The target is a bacterial DUF4440 domain-containing protein.

Target sequence: MTRASCEPARTTDPDLVAIRDELASREPVFHRPEWGTTRADFDRMLAGCFWETGASGRRYSRAFVLDELERRYASPPLDDDWESCDFHCQRLADDLYLLTYSLRQGARETRRSTIWQRAGSEWKIVFHQGTIVQDA

Starting nanobody, numbered sequentially along the chain: EVQLVESGGGLVQAGGSLRLSCAASGFSVSYANAYWYRQAPGKEREWVAAISFSGGTKYADSVKGRFTISRDNSKNTVYLQMNSLKPEDTAVYYCNVFYLADSMVEISYWGQGTQVTVSS

Predicted structure:
């Protein structure tokens, strides 16, 4: 009948709002062709140590992700309907930030966590994890 | 384990029809973009049809009006209805999907293919 009443009310520290908004403009990563569509572009976005845990709990290496992105962008284009919301940013260390948000793709909702590293004037992804939101 | 298994191929006379099936296991086709490709002997693999997870479809010019891609989420299966078949449609037909739900990137899977032979 009702969802769990324990949902957090998380507010981004005012000092981090500009960083939150910048990182939010890049998410969902790889679904934003304005940031790049080639393997070389994606390689620049990922830290050398990057890996991810998918929403299923399966783990994906950096090389595997780059191979899949190359395959995706070589395929005939289809509609890429997504909506993101609920962004929150937390500073973990100098030049290291945790960005969390909700992502809807069709009927499916996931919670996403991305660890971003600022490298000079660039941003690189260190780690990503998704979790499926269940309606129960 | 994720699997895609194509079926429904065979030998058919020109002008005939076939319905190919791509049955998925290990993920839901309702969260996948699906493609049909074909490859004739000695030729490059070519794209035939696509259906997005939201239901939008696209077709190669060579099959438009004759082929229809569809999906039945309750059977976890993608279909290719092929009508008015021509000898040049002879090929191995492959199902390819990009599953949206797991990684930051869609994960691609391929079936092993089903042979379609159109005799004149």
């Amino acid at each position: 009948m009702t969802r769990a009443s324990c949902e957090p009310a998380r507010t981004t520290d005012p000092d981090l709002v500009a960083i939150r908004d910048e990182l939010a403009s890049r998410e969902p990563v790889f679904h934003r062709p304005e940031w790049g569509t080639t393997r070389a572009d994606f390689d620049r976005m990922l830290a050398g140590c990057f890996w991810e845990t998918g929403a299923s709990g399966r783990r994906y290496s950096r090389a595997f992700v780059l191979d899949e992105l190359e395959r995706r962008y070589a395929s005939p284009p289809l509609d890429d309907d997504w909506e993101s919301c609920d962004f929150h940013c937390q500073r973990l260390a100098d030049d290291l930030y945790l960005l969390t948000y909700s992502l809807r793709q069709g009927a499916r909702e996931t919670r996403r966590s991305t660890i971003w590293q600022r490298a000079g004037s660039e941003w690189k992804i260190v780690f990503h994890q998704g979790t499926i939101v269940q309606d129960a | 384990e994720v699997q895609l298994v194509e079926s429904g191929g065979g030998l058919v006379q020109a002008g005939g029809s076939l319905r190919l099936s791509c049955a998925a296991s290990g993920f839901s086709v309702s969260y996948a973009n699906a493609y049909w490709y074909r490859q004739a002997p000695g030729k490059e693999r070519e794209w035939v049809a696509a259906i997005s997870f939201s239901g939008g479809t696209k077709y190669a010019d060579s099959v438009k009006g004759r082929f229809t891609i569809s999906r039945d989420n309750s059977k976890n299966t993608v279909y290719l209805q092929m009508n008015s078949l021509k000898p040049e449609d002879t090929a191995v037909y492959y199902c390819n999907v990009f599953y949206l739900a797991d990684s930051m990137v869609e994960i691609s899977y391929w079936g092993q293919g089903t042979q379609v032979t159109v005799s004149s």

All structures and binding effects here, however plausible, are computed predictions rather than measurements.

Q: With the starting nanobody as the reference, what happens on swapping Tyr35 to Gly in CDR1?

A: The swap is predicted to weaken binding greatly, and the variant has no reliable pose. Tyr35 rests against the target's Ser75, Pro76 and Leu78 and hydrogen-bonds to the Pro76 backbone. Glycine has no side chain to do either job, which probably explains the loss.

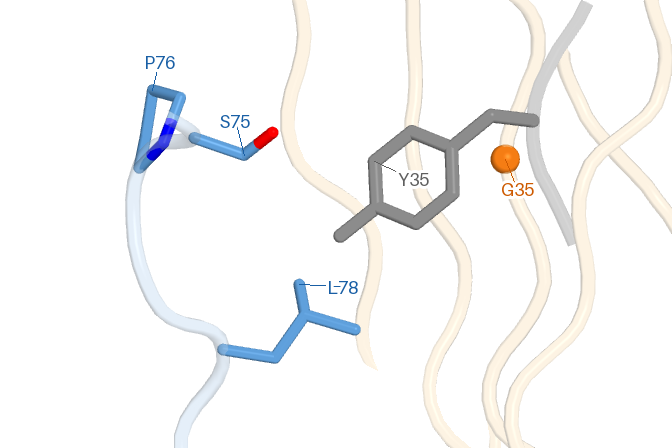
Tyr35 to Gly beside target Ser75, Pro76 and Leu78, with the old side chain gray, the new one orange and target residues blue. Dashes in these pictures mark polar contacts in a single prediction; the description keeps to bonds found in a majority of the models.

Q: What about Phe53 to Leu in CDR2, with Phe98 to Tyr and Ser108 to Leu in CDR3?

A: This is a much poorer predicted binder. In the reference, Phe53 touches the target's Asp81, Gln105 and Gly106, Phe98 lies against Arg71, Arg72 and Ser75, and Ser108 hydrogen-bonds to Glu68. No dependable pose emerges, and the blame cannot be divided among the swaps.

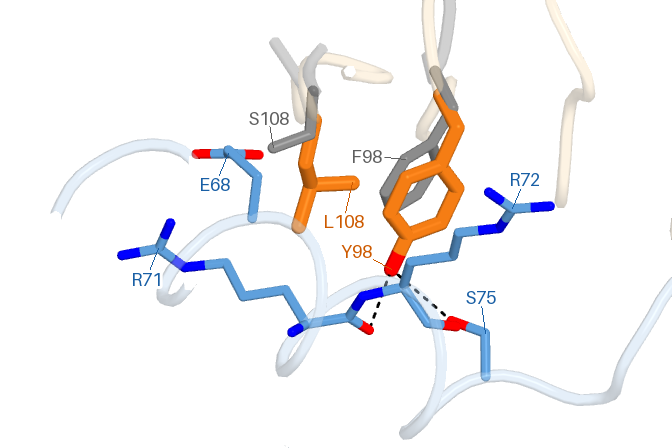
Phe98 to Tyr and Ser108 to Leu, with target Glu68, Arg71, Arg72 and Ser75.

Q: How does Ser108 to Thr fare by itself?

A: It is expected to reduce affinity. Threonine keeps the backbone hydrogen bond to the target's Glu68 and touches Arg71, but loses the side-chain bond to Glu68. The binder's Met104 also stops packing against Glu52. The added methyl may sit awkwardly beside the target's helix.

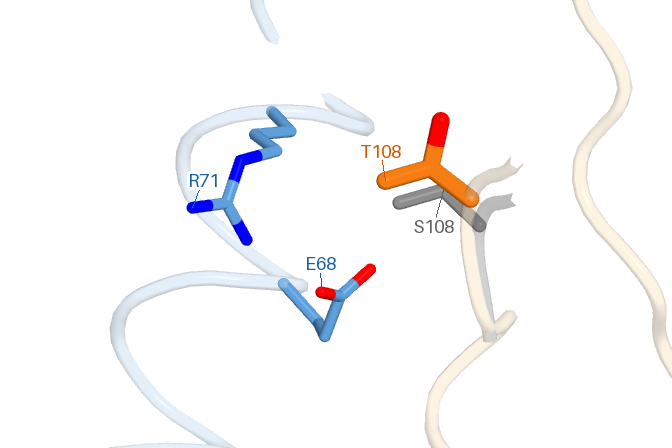
Ser108 to Thr, with target Glu68 and Arg71.

Q: Suppose we swap Glu106 to Pro in CDR3?

A: Predicted binding is about the same, so the reference stays. Glutamate forms a salt bridge with the target's Arg72 but sits near the like-charged Asp80. Proline gives up both and nestles against His31 and Arg72, so the lost attraction and the relieved repulsion may cancel.

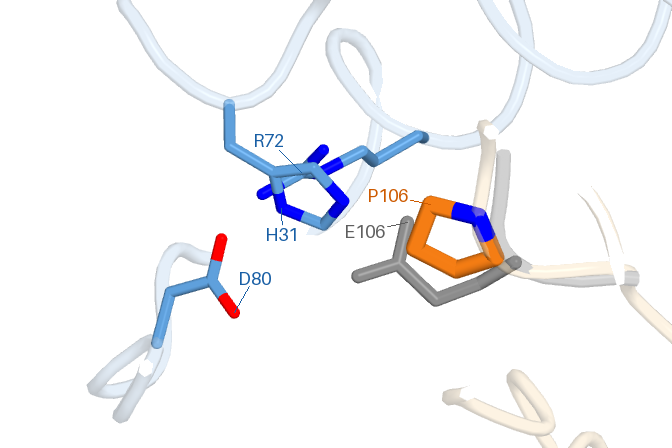
Glu106 to Pro, with target His31, Arg72 and Asp80.

Q: What comes of Asn33 to His in CDR1, plus Leu100 to Phe and Met104 to Tyr in CDR3?

A: The trio is predicted to strengthen binding and becomes the reference. His33 keeps asparagine's contact with the target's Leu78, while Phe100 settles against Gln105, which leucine only grazed. Like methionine, Tyr104 touches Phe30 and His128, but it also reaches Ile125 and hydrogen-bonds to Glu27. The larger rings may fill the interface better, though none earns individual credit.

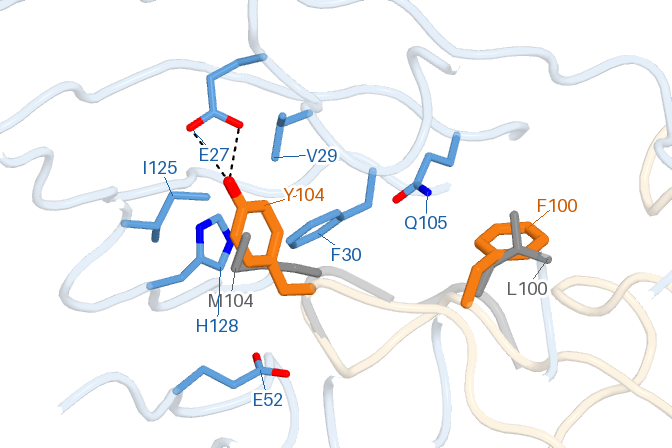
Met104 to Tyr and Leu100 to Phe, with target Glu27, Phe30, Gln105, Ile125 and His128.

Q: Now take Phe53 to Leu, Ser103 to Ile and Tyr104 to Phe. What follows?

A: Expected affinity falls steeply, with no trustworthy pose. The swaps remove the ring at 53 and two hydroxyls, which bond Ser103 to the target's Glu52 and Tyr104 to Glu27. Leu53 has now appeared in two much poorer variants, but never alone.

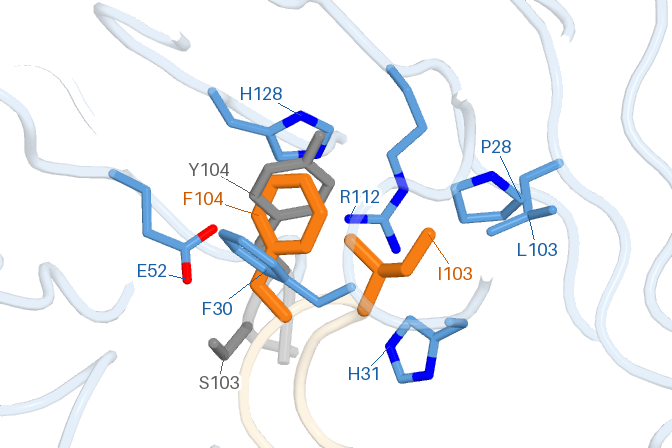
Tyr104 to Phe and Ser103 to Ile, with target Phe30, His31, Glu52, Arg112 and His128.

Q: And Tyr35 to Arg, Phe98 to Tyr and Tyr104 to Leu?

A: These are predicted to weaken binding severely, and the model finds no convincing placement. In this reference, Tyr35 also hydrogen-bonds to the target's Arg72, which Phe98 leans on. An arginine at 35 might be repelled there, although either other swap could contribute.

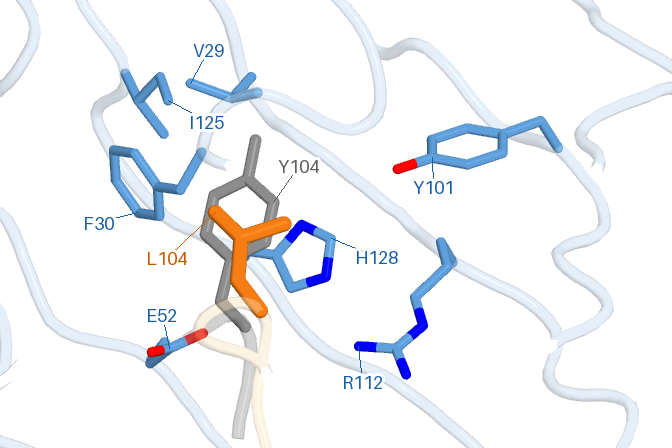
Tyr104 to Leu, with target Val29, Phe30, Glu52, Ile125 and His128.

Q: What does Ala50 to Met do in CDR2?

A: It gives a poorer predicted binder. Methionine touches the target's Leu78 as alanine does, but the binder's Ser52 and Lys58 lose their hold on that leucine. The longer side chain seems to crowd out its neighbors.

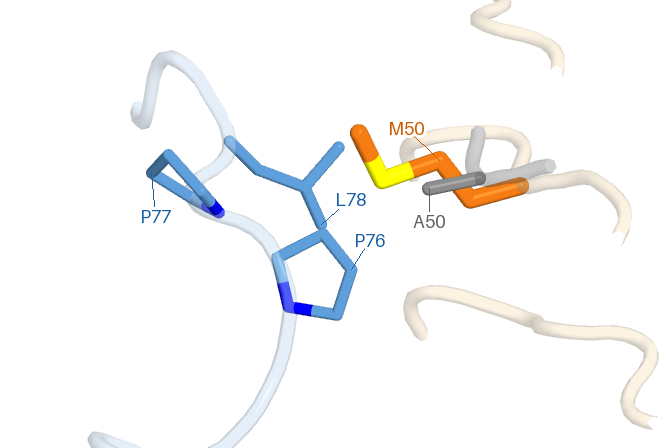
Ala50 to Met, with target Pro76, Pro77 and Leu78.

Q: Where does Ile107 to Pro, in CDR3, leave us?

A: It is expected to reduce affinity sharply. Proline still meets the target's Tyr60 and Phe64, but contacts shift elsewhere. CDR1 and CDR2 gain some with Asp80 and Asp81, while CDR3 loses its backbone bond to the target's Arg108 and some packing against Arg72 and Ser75. Proline's constrained backbone may distort the loop.

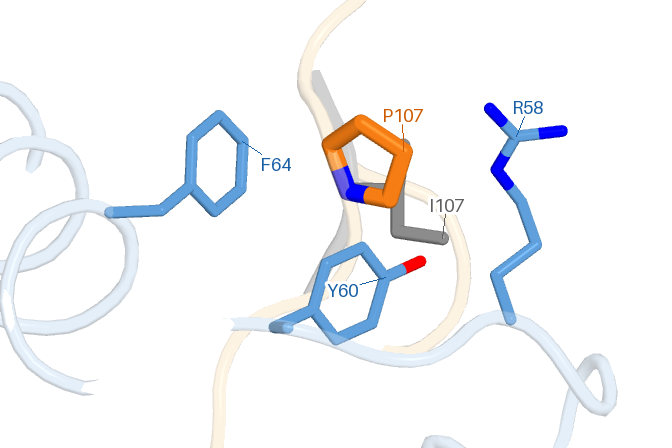
Ile107 to Pro, with target Arg58, Tyr60 and Phe64 and the old binder laid onto the new pose.

Q: What if Ser28 to Thr, in CDR1, accompanies His33 to Asn and Tyr104 to Met?

A: The result is a far poorer predicted binder. Position 28 makes no lasting contact either way, and Asn33 still touches the target's Leu78. Met104 contacts Val29 and Phe50 but gives up Ile125 and the Glu27 bond. Two swaps restore starting residues, hinting that Phe100 alone does not account for the earlier gain.

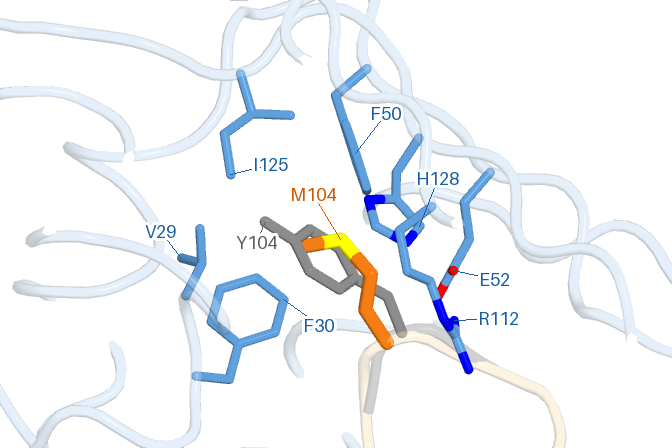
Tyr104 to Met, with target Val29, Phe30, Phe50, Ile125 and His128.

Q: How about Tyr35 to Ser, with Ala101 to Ile and Val105 to Leu in CDR3?

A: Predicted binding weakens greatly, and no pose is credible. The variant enlarges Ala101, beside the target's Arg108, and Val105, against Phe30, Val65 and Leu69. Given the glycine result, losing the ring at 35 could be enough, but it is not isolated here.

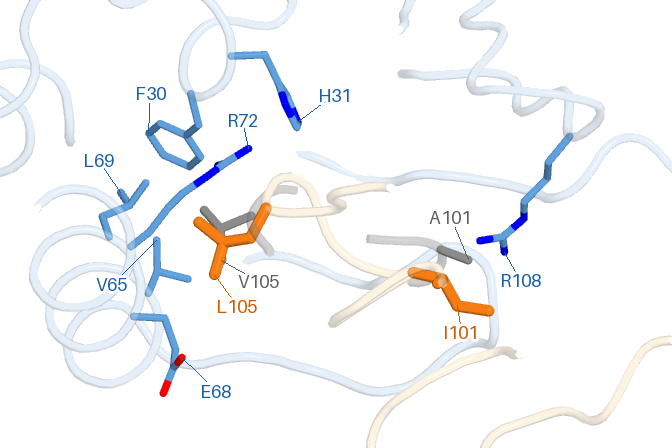
Val105 to Leu and Ala101 to Ile, with target Phe30, Val65, Leu69 and Arg108.

Q: What is the effect of Ala101 to Gly alone?

A: It is expected to enhance affinity, and this variant becomes the reference. Glycine keeps the backbone bond to the target's Arg108 but drops alanine's packing there, and the binder's Ser108 loses its side-chain bond to Glu68. These contacts do not explain the gain; perhaps glycine lets the loop turn with less strain.

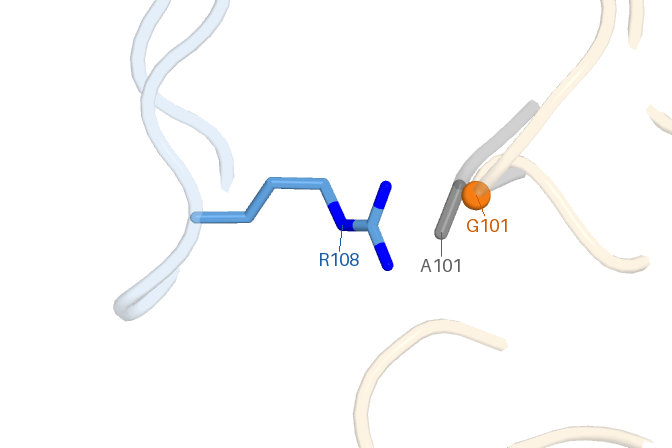
Ala101 to Gly, with target Arg108.

Q: What happens with Phe98 to Gln?

A: The swap is predicted to weaken binding substantially. Phenylalanine spreads across the target's Arg71, Arg72 and Ser75, whereas glutamine offers only a hydrogen bond to Ser75. The binder's Tyr37 also bonds to Ser75, but Tyr35 loses its bond to Arg72. The new polar contacts apparently cannot replace a broad ring against the arginines.

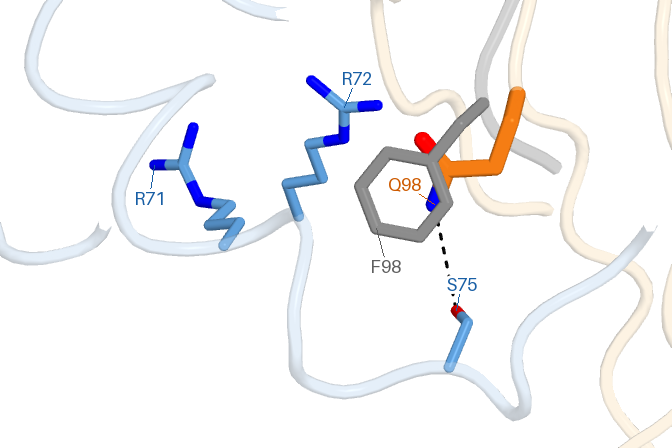
Phe98 to Gln, with target Arg71, Arg72 and Ser75.

Q: Consider His33 to Asp, Ile51 to Leu in CDR2, and Ile107 to Tyr. How do they fare?

A: Together they are expected to reduce affinity greatly. Asp33 gains a salt bridge with the target's Arg72, Tyr107 adds hydrogen bonds to Arg58 and Tyr60, and position 51 still only brushes Leu78. Meanwhile, Gly101 and Ser103 lose their bonds to the target's Arg108 and Glu52, though positions 99 and 100 now bond to that arginine. CDR3 may have shifted, but the contacts leave so large a drop unexplained.

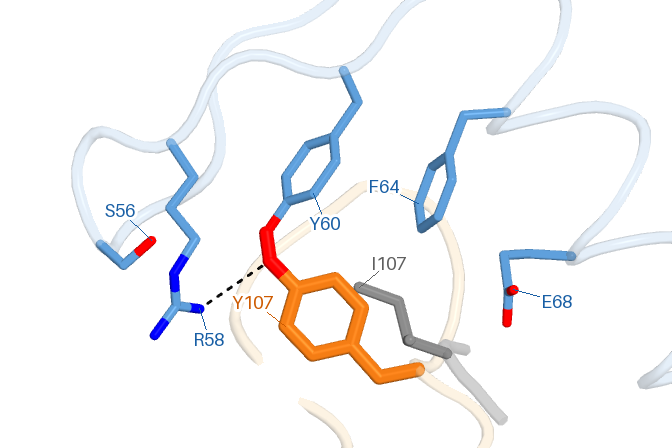
Ile107 to Tyr, with target Arg58, Tyr60 and Phe64.

Q: What about Ser103 to Ala, Tyr104 to Ile and Val105 to Ile?

A: This is a better predicted binder and becomes the reference. Ala103 stays against the target's Tyr60 without serine's bond to Glu52. Ile104 trades Glu27 and Ile125 for His31 and Arg112, adding a backbone bond to His31. Ile105 extends valine's contacts to Phe64 and Glu68. Elsewhere, the binder's Phe53 and Phe100 reach Trp82, and His33 bonds to Asp80. Closer nonpolar packing plausibly outweighs the lost bonds, with the credit going to the set.

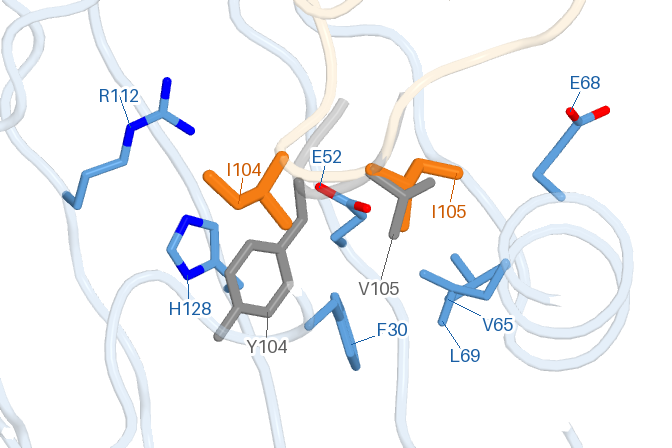
Tyr104 to Ile and Val105 to Ile, with target Phe30, Val65, Glu68, Leu69, Arg112 and His128.

Q: What follows from Ala103 to Ser, Ile105 to Val and Glu106 to Pro?

A: The combination is predicted to weaken binding. Ser103 regains its bond to the target's Glu52, but Val105 falls short of Phe64, and Pro106 forfeits the Arg72 salt bridge. Since proline made little difference earlier, the two reversions are the likelier cause, though the surroundings have changed.

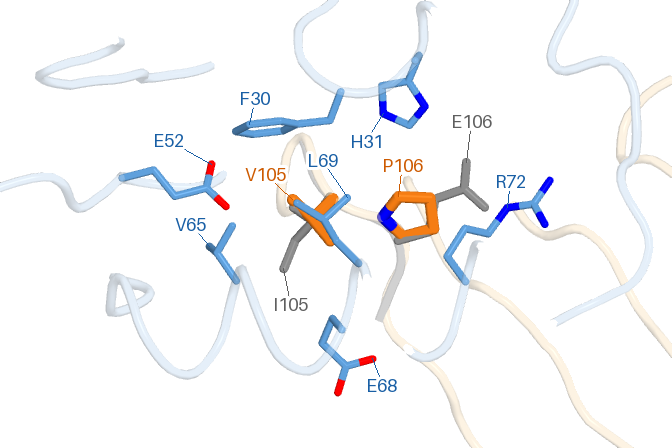
Ile105 to Val and Glu106 to Pro, with target Phe30, Val65, Glu68, Leu69 and Arg72.

The best design overall carries His33, Phe100, Gly101, Ala103, Ile104 and Ile105. It has a confidently modelled interface and is a far better predicted binder than the start.

Final sequence: EVQLVESGGGLVQAGGSLRLSCAASGFSVSYAHAYWYRQAPGKEREWVAAISFSGGTKYADSVKGRFTISRDNSKNTVYLQMNSLKPEDTAVYYCNVFYFGDAIIEISYWGQGTQVTVSS

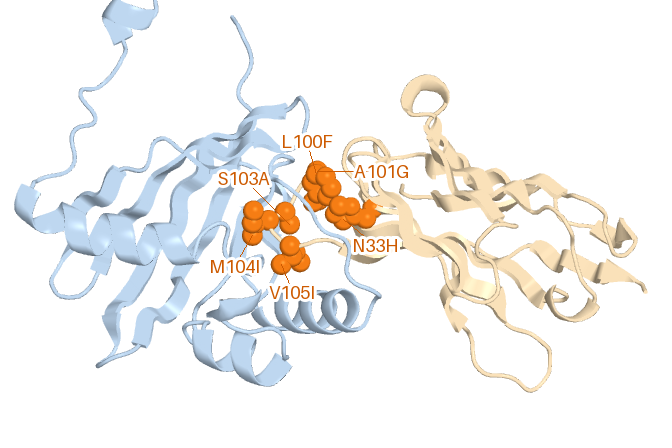
The final complex, with the target pale blue, the binder pale orange and side chains that differ from the start as orange spheres.

Q: So what does this target want from a binder?

A: The predictions favor a CDR3 that presents nonpolar side chains: isoleucines at 104 and 105 around the target's Phe30 and nearby helix, and Ala103 and Ile107 against Tyr60. They favor glycine at 101, with the loop's backbone bonding to the target's Arg108. Asp102, never varied, hydrogen-bonds to Ala55, Ser56 and Tyr60.

They also favor aromatic rings, most clearly Tyr35 on the target's Pro76 and Leu78, and Phe98 against Arg71 and Arg72. His33 near Asp80, and Phe53 and Phe100 on Trp82, are supported only by combined swaps. The salt bridge at 106 looks negotiable.

The predictions argue against stripping the rings from 35 or 98, crowding position 50, putting proline at 107 or replacing Ser108 with threonine. Here, a new polar contact is no guarantee of better predicted binding.